The target is a bacterial four helix bundle protein.

Target sequence: MAKFRFQDLIIWQEAIVIGEKLFDIADILERKKLYRFSEQLRGAGMSISNNIAEGSGSTSKKEFIQFLNITKRSTYENANILILLNKRKIIGNEELNTLLEELDI

Starting minibinder: MFYVVNALADKRDKFERFYGRVPRATGESGFTAEELLRIYLRFVEENIEDERERRRLLERLRNFSPRELHELHYILV

Structure prediction before any mutation:
């Protein structure tokens, strides 16, 4: 049983799934001592679901949509970080393409 | 879901005017998923001018589950 209404939102559930995959990558980066990349990715990844959850508590749909715009910007930030990781050969092309497809939600 | 939400959010005012003109059955409190799909498909066909964007939105909407359609409507309306 969902405790908060946002837990029932498909867009939130999708954001959690991609966020977990981004955290898995951030864990790898941390073990490789790439701390700046790891911290940036954790922040950008968490922001996707955080803004959906926060926006769901809005008093109006207009305010909710404003938070969803922030969520969109966060997906762009994550995409950029992943592309940078791929260019440095830290993640492969197949993994990059899969994650980009999931972020282009 | 998220792509469709963001694309239609930019046109929310236009959608609200369009939606307000859709006939409702007497005594009906809401639309079924099938009715919502037709409303959203018609809005996109009539109001999204860019052909590439229009085609992508129609494709995504046609593949929405009933739950996705009701959530889209909940977010926008």
């Amino acid at each position: 049983m969902a405790k908060f209404r946002f837990q029932d939102l498909i867009i939130w559930q999708e954001a959690i799934v991609i966020g977990e995959k981004l955290f898995d990558i951030a864990d790898i980066l941390e073990r490789k001592k790439l701390y700046r990349f790891s911290e940036q990715l954790r922040g950008a990844g968490m922001s996707i679901s955080n803004n959906i959850a926060e926006g769901s508590g809005s008093t109006s749909k207009k305010e909710f949509i404003q938070f969803l715009n922030i969520t969109k910007r966060s997906t762009y930030e994550n995409a950029n970080i992943l592309i940078l990781l791929n260019k440095r050969k830290i993640i492969g092309n197949e993994e990059l393409n899969t994650l980009l497809e999931e972020l282009d939600i | 879901m998220f792509y469709v939400v963001n694309a239609l959010a930019d046109k929310r005012d236009k959608f609200e005017r369009f939606y307000g003109r859709v006939p409702r059955a007497t005594g009906e409190s809401g639309f079924t998923a099938e009715e919502l799909l037709r409303i959203y498909l018609r809005f996109v066909e009539e109001n999204i001018e860019d052909e590439r964007e229009r085609r992508r939105l129609l494709e995504r909407l046609r593949n929405f589950s009933p739950r996705e359609l009701h959530e889209l409507h909940y977010i926008l309306v």

Every structure and outcome here reflects a prediction model's view of the interface, not a laboratory measurement.

## Mutant 1: E71R

Does E71R leave the binder better or worse than the starting design? Far worse, by prediction.

In binder helix 4, E71 rests against target L9 and I10 and hydrogen-bonds to the backbone of I10 and I11. With arginine, the binder cannot be placed reliably. Those backbone groups probably need a hydrogen-bond acceptor, which arginine's side chain lacks.

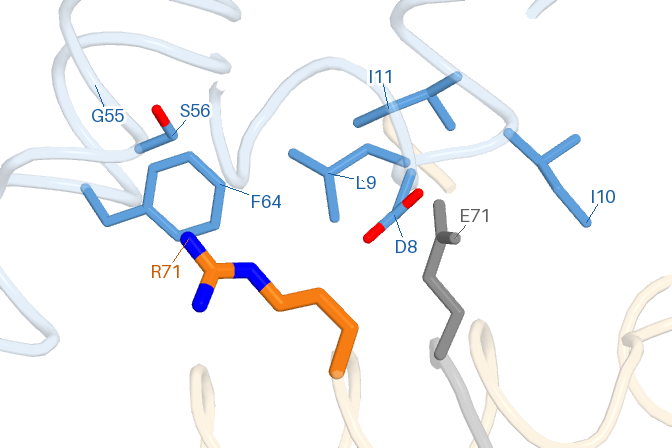
Binder E71R near target D8, L9, I10 and I11, with the old side chain gray, the new one orange and target residues blue. These views use one predicted model apiece and draw its polar contacts as dashes; the discussion ignores those that don't recur across predictions.

## Mutant 2: F2Y

Would F2Y make the binder better? Probably not; it looks worse.

F2, in binder helix 1, touches target I11, T71, K72 and I105. Tyrosine keeps I11 and I105 but trades the other two for T75. Its added hydroxyl may fit poorly in this largely nonpolar spot.

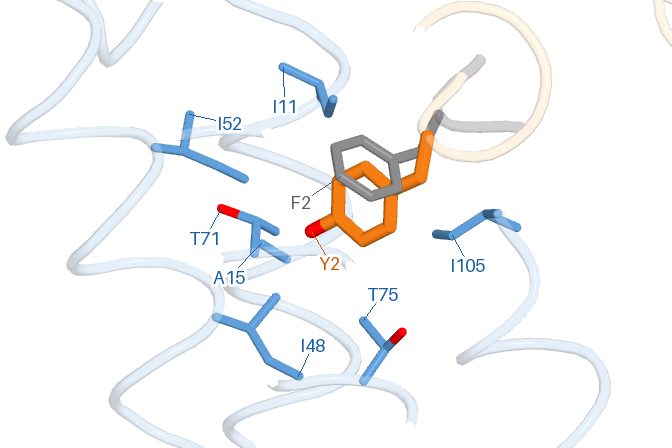
Binder F2Y among target I11, T71, T75 and I105.

## Mutant 3: R56K, E71V, V77D

Do R56K, E71V and V77D make a better binder? No, they are predicted to make a far worse one.

No dependable complex emerges. Originally, R56 in binder helix 3 forms a salt bridge with target D104, while the binder's terminal V77 grazes target K61. Valine cannot reproduce binder E71's side-chain hydrogen bonds, a plausible cause, though the three effects cannot be separated.

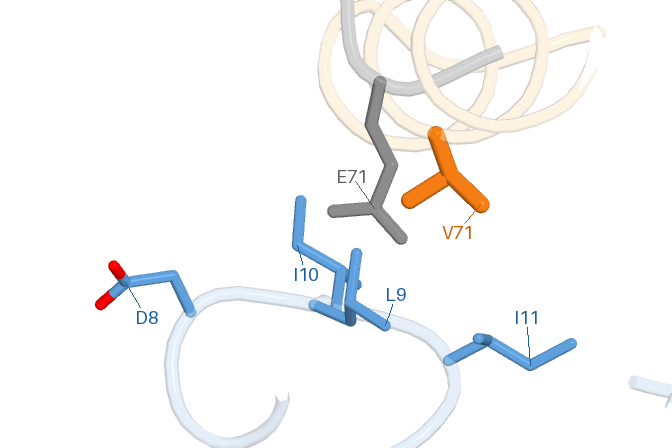
Binder E71V beside target D8, L9, I10 and I11.

## Mutant 4: F2M

True or false: F2M would favor binding. False; predicted binding is about the same.

Flexible, nonpolar methionine keeps phenylalanine's partners and adds a backbone hydrogen bond with target I105. Binder R60 and I75 gain target D104 and L68 respectively, while binder A9 loses target I65. The changes bring no clear advantage, so F2 stays for now.

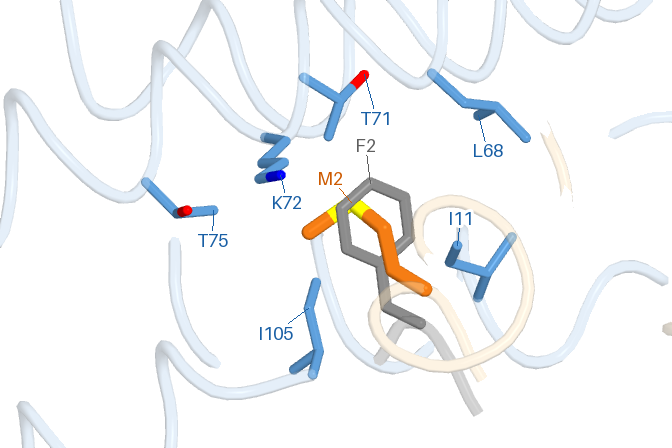
Binder F2M among target I11, T71, K72 and I105.

## Mutant 5: E71L

Could E71L boost affinity? No, it is expected to reduce it sharply.

Again the binder finds no reliable placement. Leucine could in principle lie against target L9 and I10, but its side chain cannot hydrogen-bond to the backbone there. Nonpolar contact alone seems insufficient.

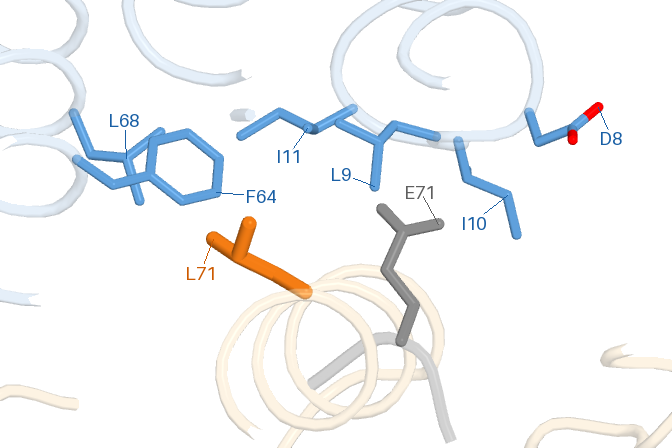
Binder E71L near target L9, I10 and I11.

## Mutant 6: F2Y, R12E

What are F2Y and R12E likely to do to binding? Diminish it, according to the prediction.

Binder Y2 again exchanges target T71 for T75, this time keeping K72. In helix 1, binder R12 only brushes target K61 and I65, whereas E12 forms a salt bridge with target K62. Neither that bridge nor new backbone hydrogen bonds to target I105 rescue a design carrying tyrosine, which is unfavorable alone.

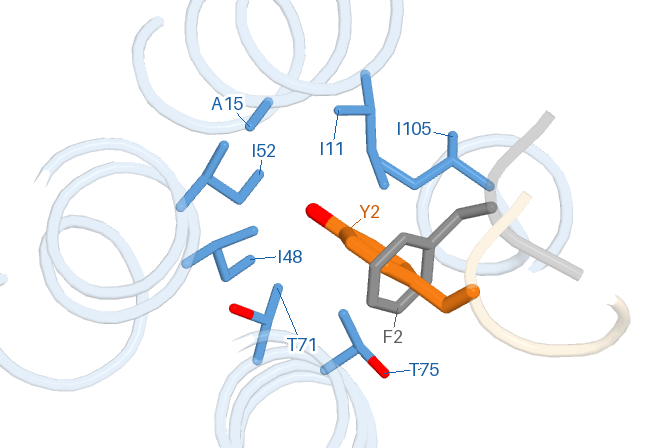
Binder F2Y beside target I11, T71, T75 and I105.

## Mutant 7: F2L

Is binding better or worse with F2L? Better, as modelled, and this becomes the best design so far.

Leucine keeps target I11, T71 and I105, swaps K72 for L68, and adds a backbone hydrogen bond with I105. Binder N6 gains hydrogen bonds to target N69 and the L68 backbone, and binder R60 pairs with target D104. The compact, branched side chain may seat helix 1 more comfortably.

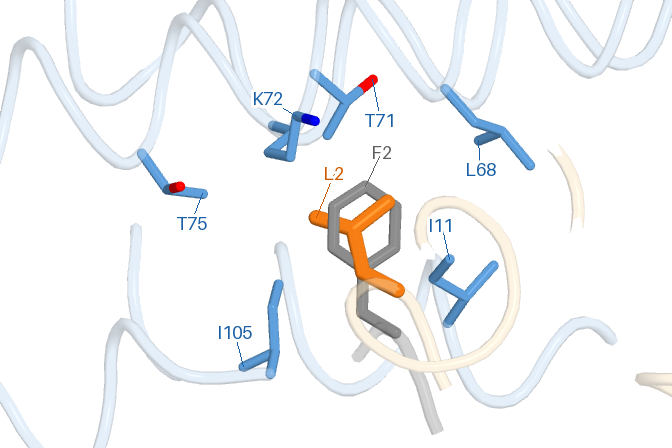
Binder F2L among target I11, L68, T71 and I105.

## Mutant 8: N6L, D10S

Would adding N6L and D10S improve the binder? Probably, yes, and both helix 1 substitutions are carried forward.

Binder L6 replaces asparagine's hydrogen bonds with packing against target L68, T71 and K72. Binder D10 has no steady partner, while S10 skims target N69 and K72. The backbone of binder M1 and L2 now hydrogen-bonds to target E14, as L2 leaves target L68 and T71. Nonpolar coverage by L6 may help, but neither substitution is tested alone.

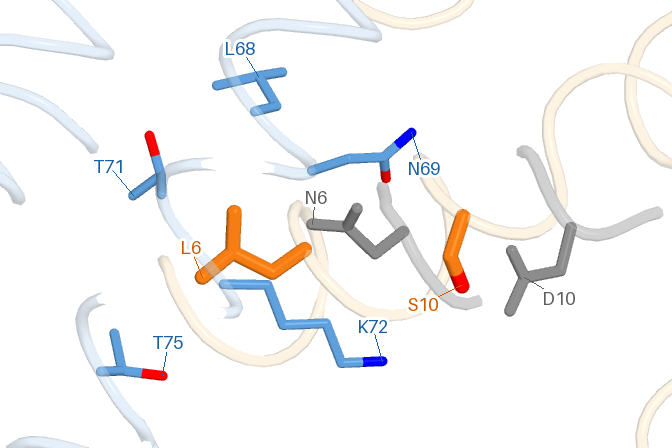
Binder N6L and D10S facing target L68, N69, T71 and K72.

## Mutant 9: S10E, R12Y, F18H

Do S10E, R12Y and F18H improve on the best design so far? No, the predicted result is worse.

Binder E10 gains a salt bridge with target K72, binder Y12 keeps arginine's contact with target I65, and position 18 has no steady partner either way. Binder R60 loses target I105. These contacts do not readily explain the decline.

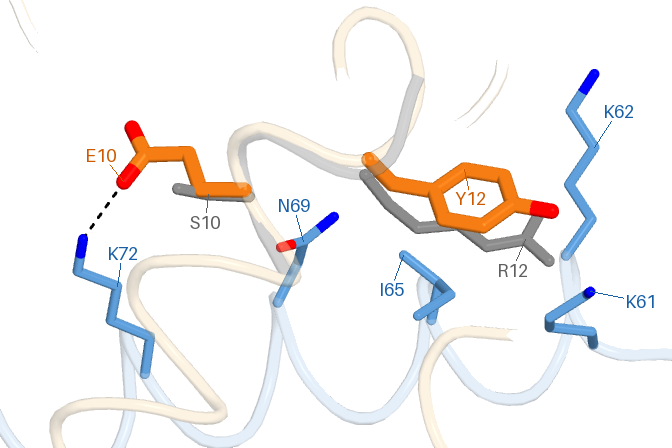
Binder R12Y and S10E near target K61, I65 and K72.

## Mutant 10: R12Y, E16S, E71Q

True or false: R12Y, E16S and E71Q together would favor binding. True in the prediction, and all three are kept.

Binder Y12 lies against target K61 as well as I65, while position 16 makes no lasting contact. Binder Q71 still touches target L9 and I10 but hydrogen-bonds to the backbone of D8 and I10, instead of I10 and I11. An amide both donates and accepts hydrogen bonds, which may suit this backbone, although the gain belongs to the set.

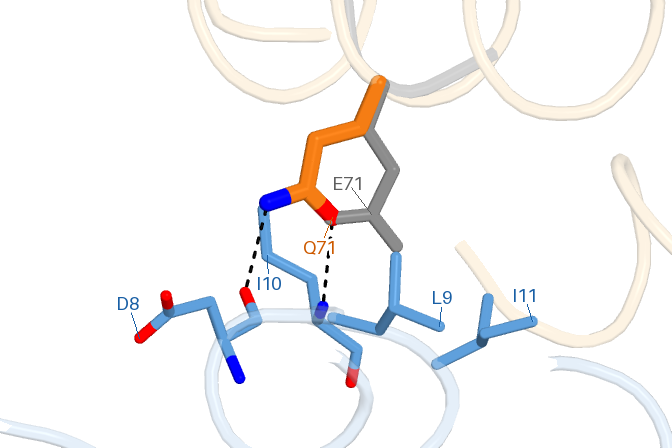
Binder E71Q against target D8, L9, I10 and I11.

## Mutant 11: M1H, Q71R, Y74W

Could M1H, Q71R and Y74W strengthen binding? No, computed binding is far weaker.

Binder H1 keeps target I10 and E14 but loses I11. Binder R71 retains only the bond to target D8's backbone. In helix 4, binder W74 gives up tyrosine's hydrogen bond to target R5 and its packing against R5 and L9. Arginine's poor showing in mutant 1 makes it a suspect, but all three positions shed contacts.

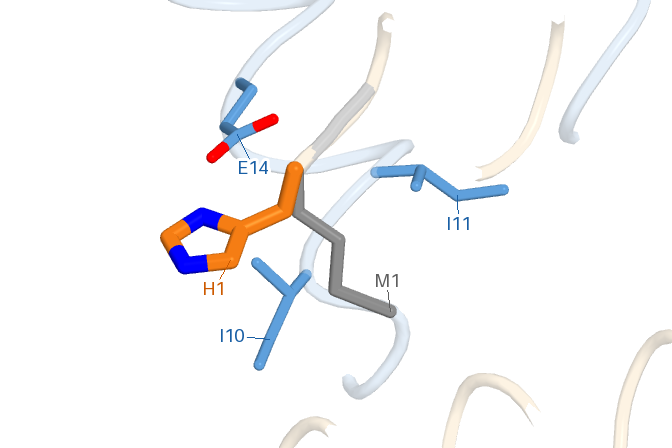
Binder M1H beside target I10, I11 and E14.

## Mutant 12: Y12F

What is Y12F expected to do to binding? Likely nothing, so Y12 stays.

Either ring rests on target K61 and I65, suggesting that the hydroxyl contributes little.

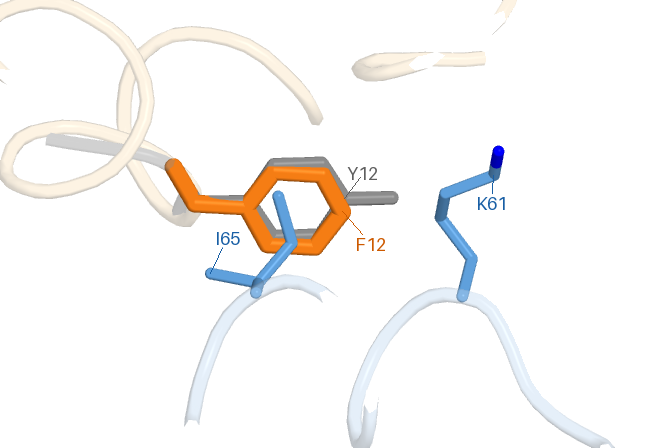
Binder Y12F against target K61 and I65.

## Mutant 13: R60K, E68F, I75L

Do R60K, E68F and I75L leave binding better or worse? Worse, as predicted.

In helix 3, binder K60 preserves the salt bridge with target D104. In helix 4, binder F68 keeps target I10 and removes a negative charge near target E14. Binder L75 holds target F64 and gains L68, but loses I11 and a backbone hydrogen bond to K61. Binder L2 also loses target I11, and both M1 and L2 lose their hydrogen bonds to target E14. This loosening may explain the result, without singling out a substitution.

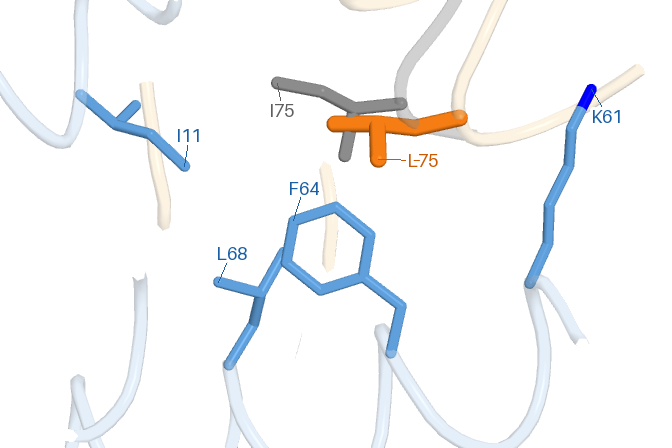
Binder I75L among target I11, K61, F64 and L68.

## Mutant 14: V5Y

Would V5Y make the binder better? Probably not; it looks far worse.

Both side chains reach target I11 from helix 1. With tyrosine, binder L2 gains target T71, but binder L6, A9 and S10 lose target T71, L68 and K72 respectively. The bulky ring plausibly shifts the helix out of position.

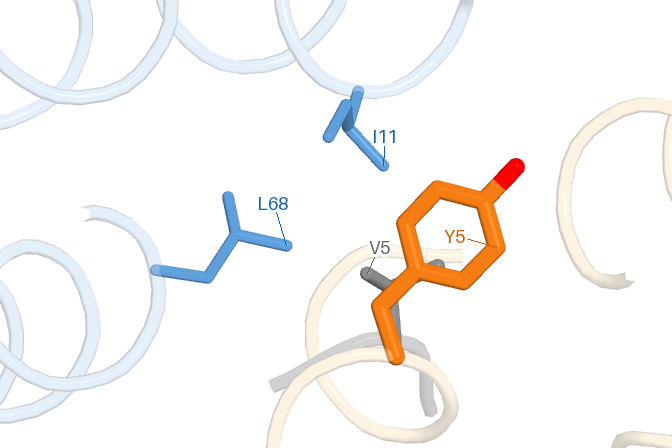
Binder V5Y near target I11 and L68.

## Mutant 15: E68Q

Does E68Q make a better binder? No, it is predicted to be about equal, and E68 remains.

Glutamine keeps the contact with target I10 while removing the like charge near target E14. That repulsion apparently costs little.

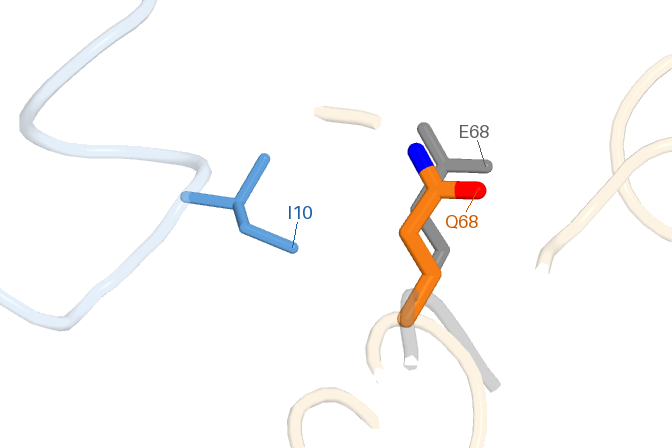
Binder E68Q beside target I10.

## Mutant 16: L2M

True or false: L2M would favor binding. False; modelled binding hardly changes, so L2 is retained.

Binder M2 keeps target I11 and the hydrogen bond to E14, reaches A15 and I48, and adds a backbone bond with I105. More contacts need not mean a better design. Methionine matches phenylalanine earlier and leucine here, so its value seems to depend on the surrounding sequence.

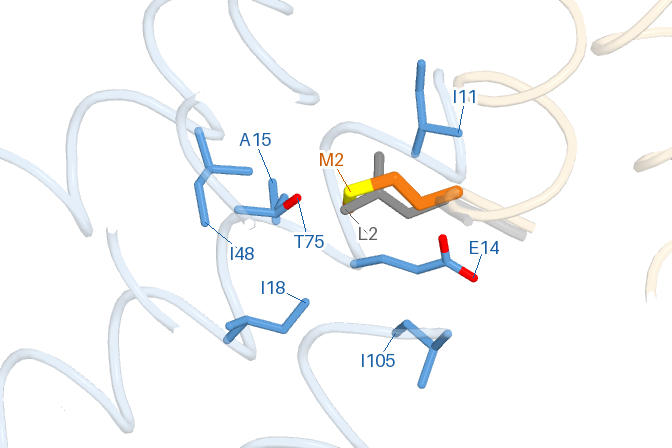
Binder L2M among target I11, E14, A15, I48 and I105.

## What the predictions favor

The best design overall is mutant 10, carrying F2L, N6L, D10S, R12Y, E16S and E71Q. It has a confidently modelled interface and is predicted to bind far better than the start.

Final sequence: MLYVVLALASKYDKFSRFYGRVPRATGESGFTAEELLRIYLRFVEENIEDERERRRLLERLRNFSPRELHQLHYILV

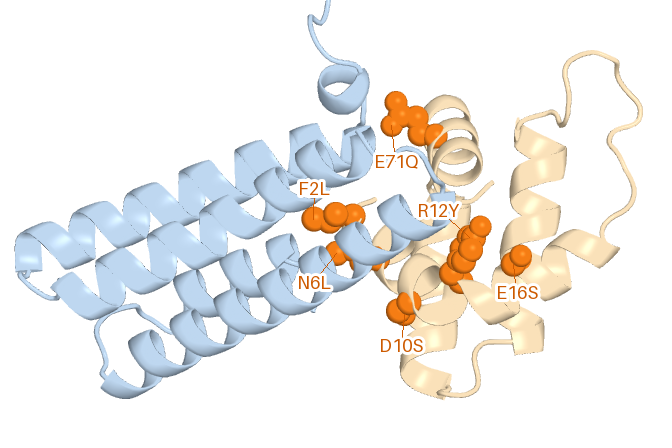
The final complex, with the target pale blue, the binder pale orange and side chains that differ from the start as orange spheres.

On binder helix 4, the predictions favor glutamine or glutamate at position 71, able to accept a hydrogen bond from the backbone around target I10. Nearby, binder Y74 covers target R5 and L9, and binder I75 covers target I11 and F64.

On helix 1, they favor leucine at position 2 (methionine does as well in the final design) and a small valine at 5, both against target I11. Leucine at 6, serine at 10 and an aromatic ring at 12 line the target helix from K61 to K72, though each enters alongside other substitutions. From helix 3, binder R56 and R60 supply positive charge to target D104.

The substitutions to avoid are arginine or an aliphatic side chain at binder position 71, and tyrosine at 2 or 5.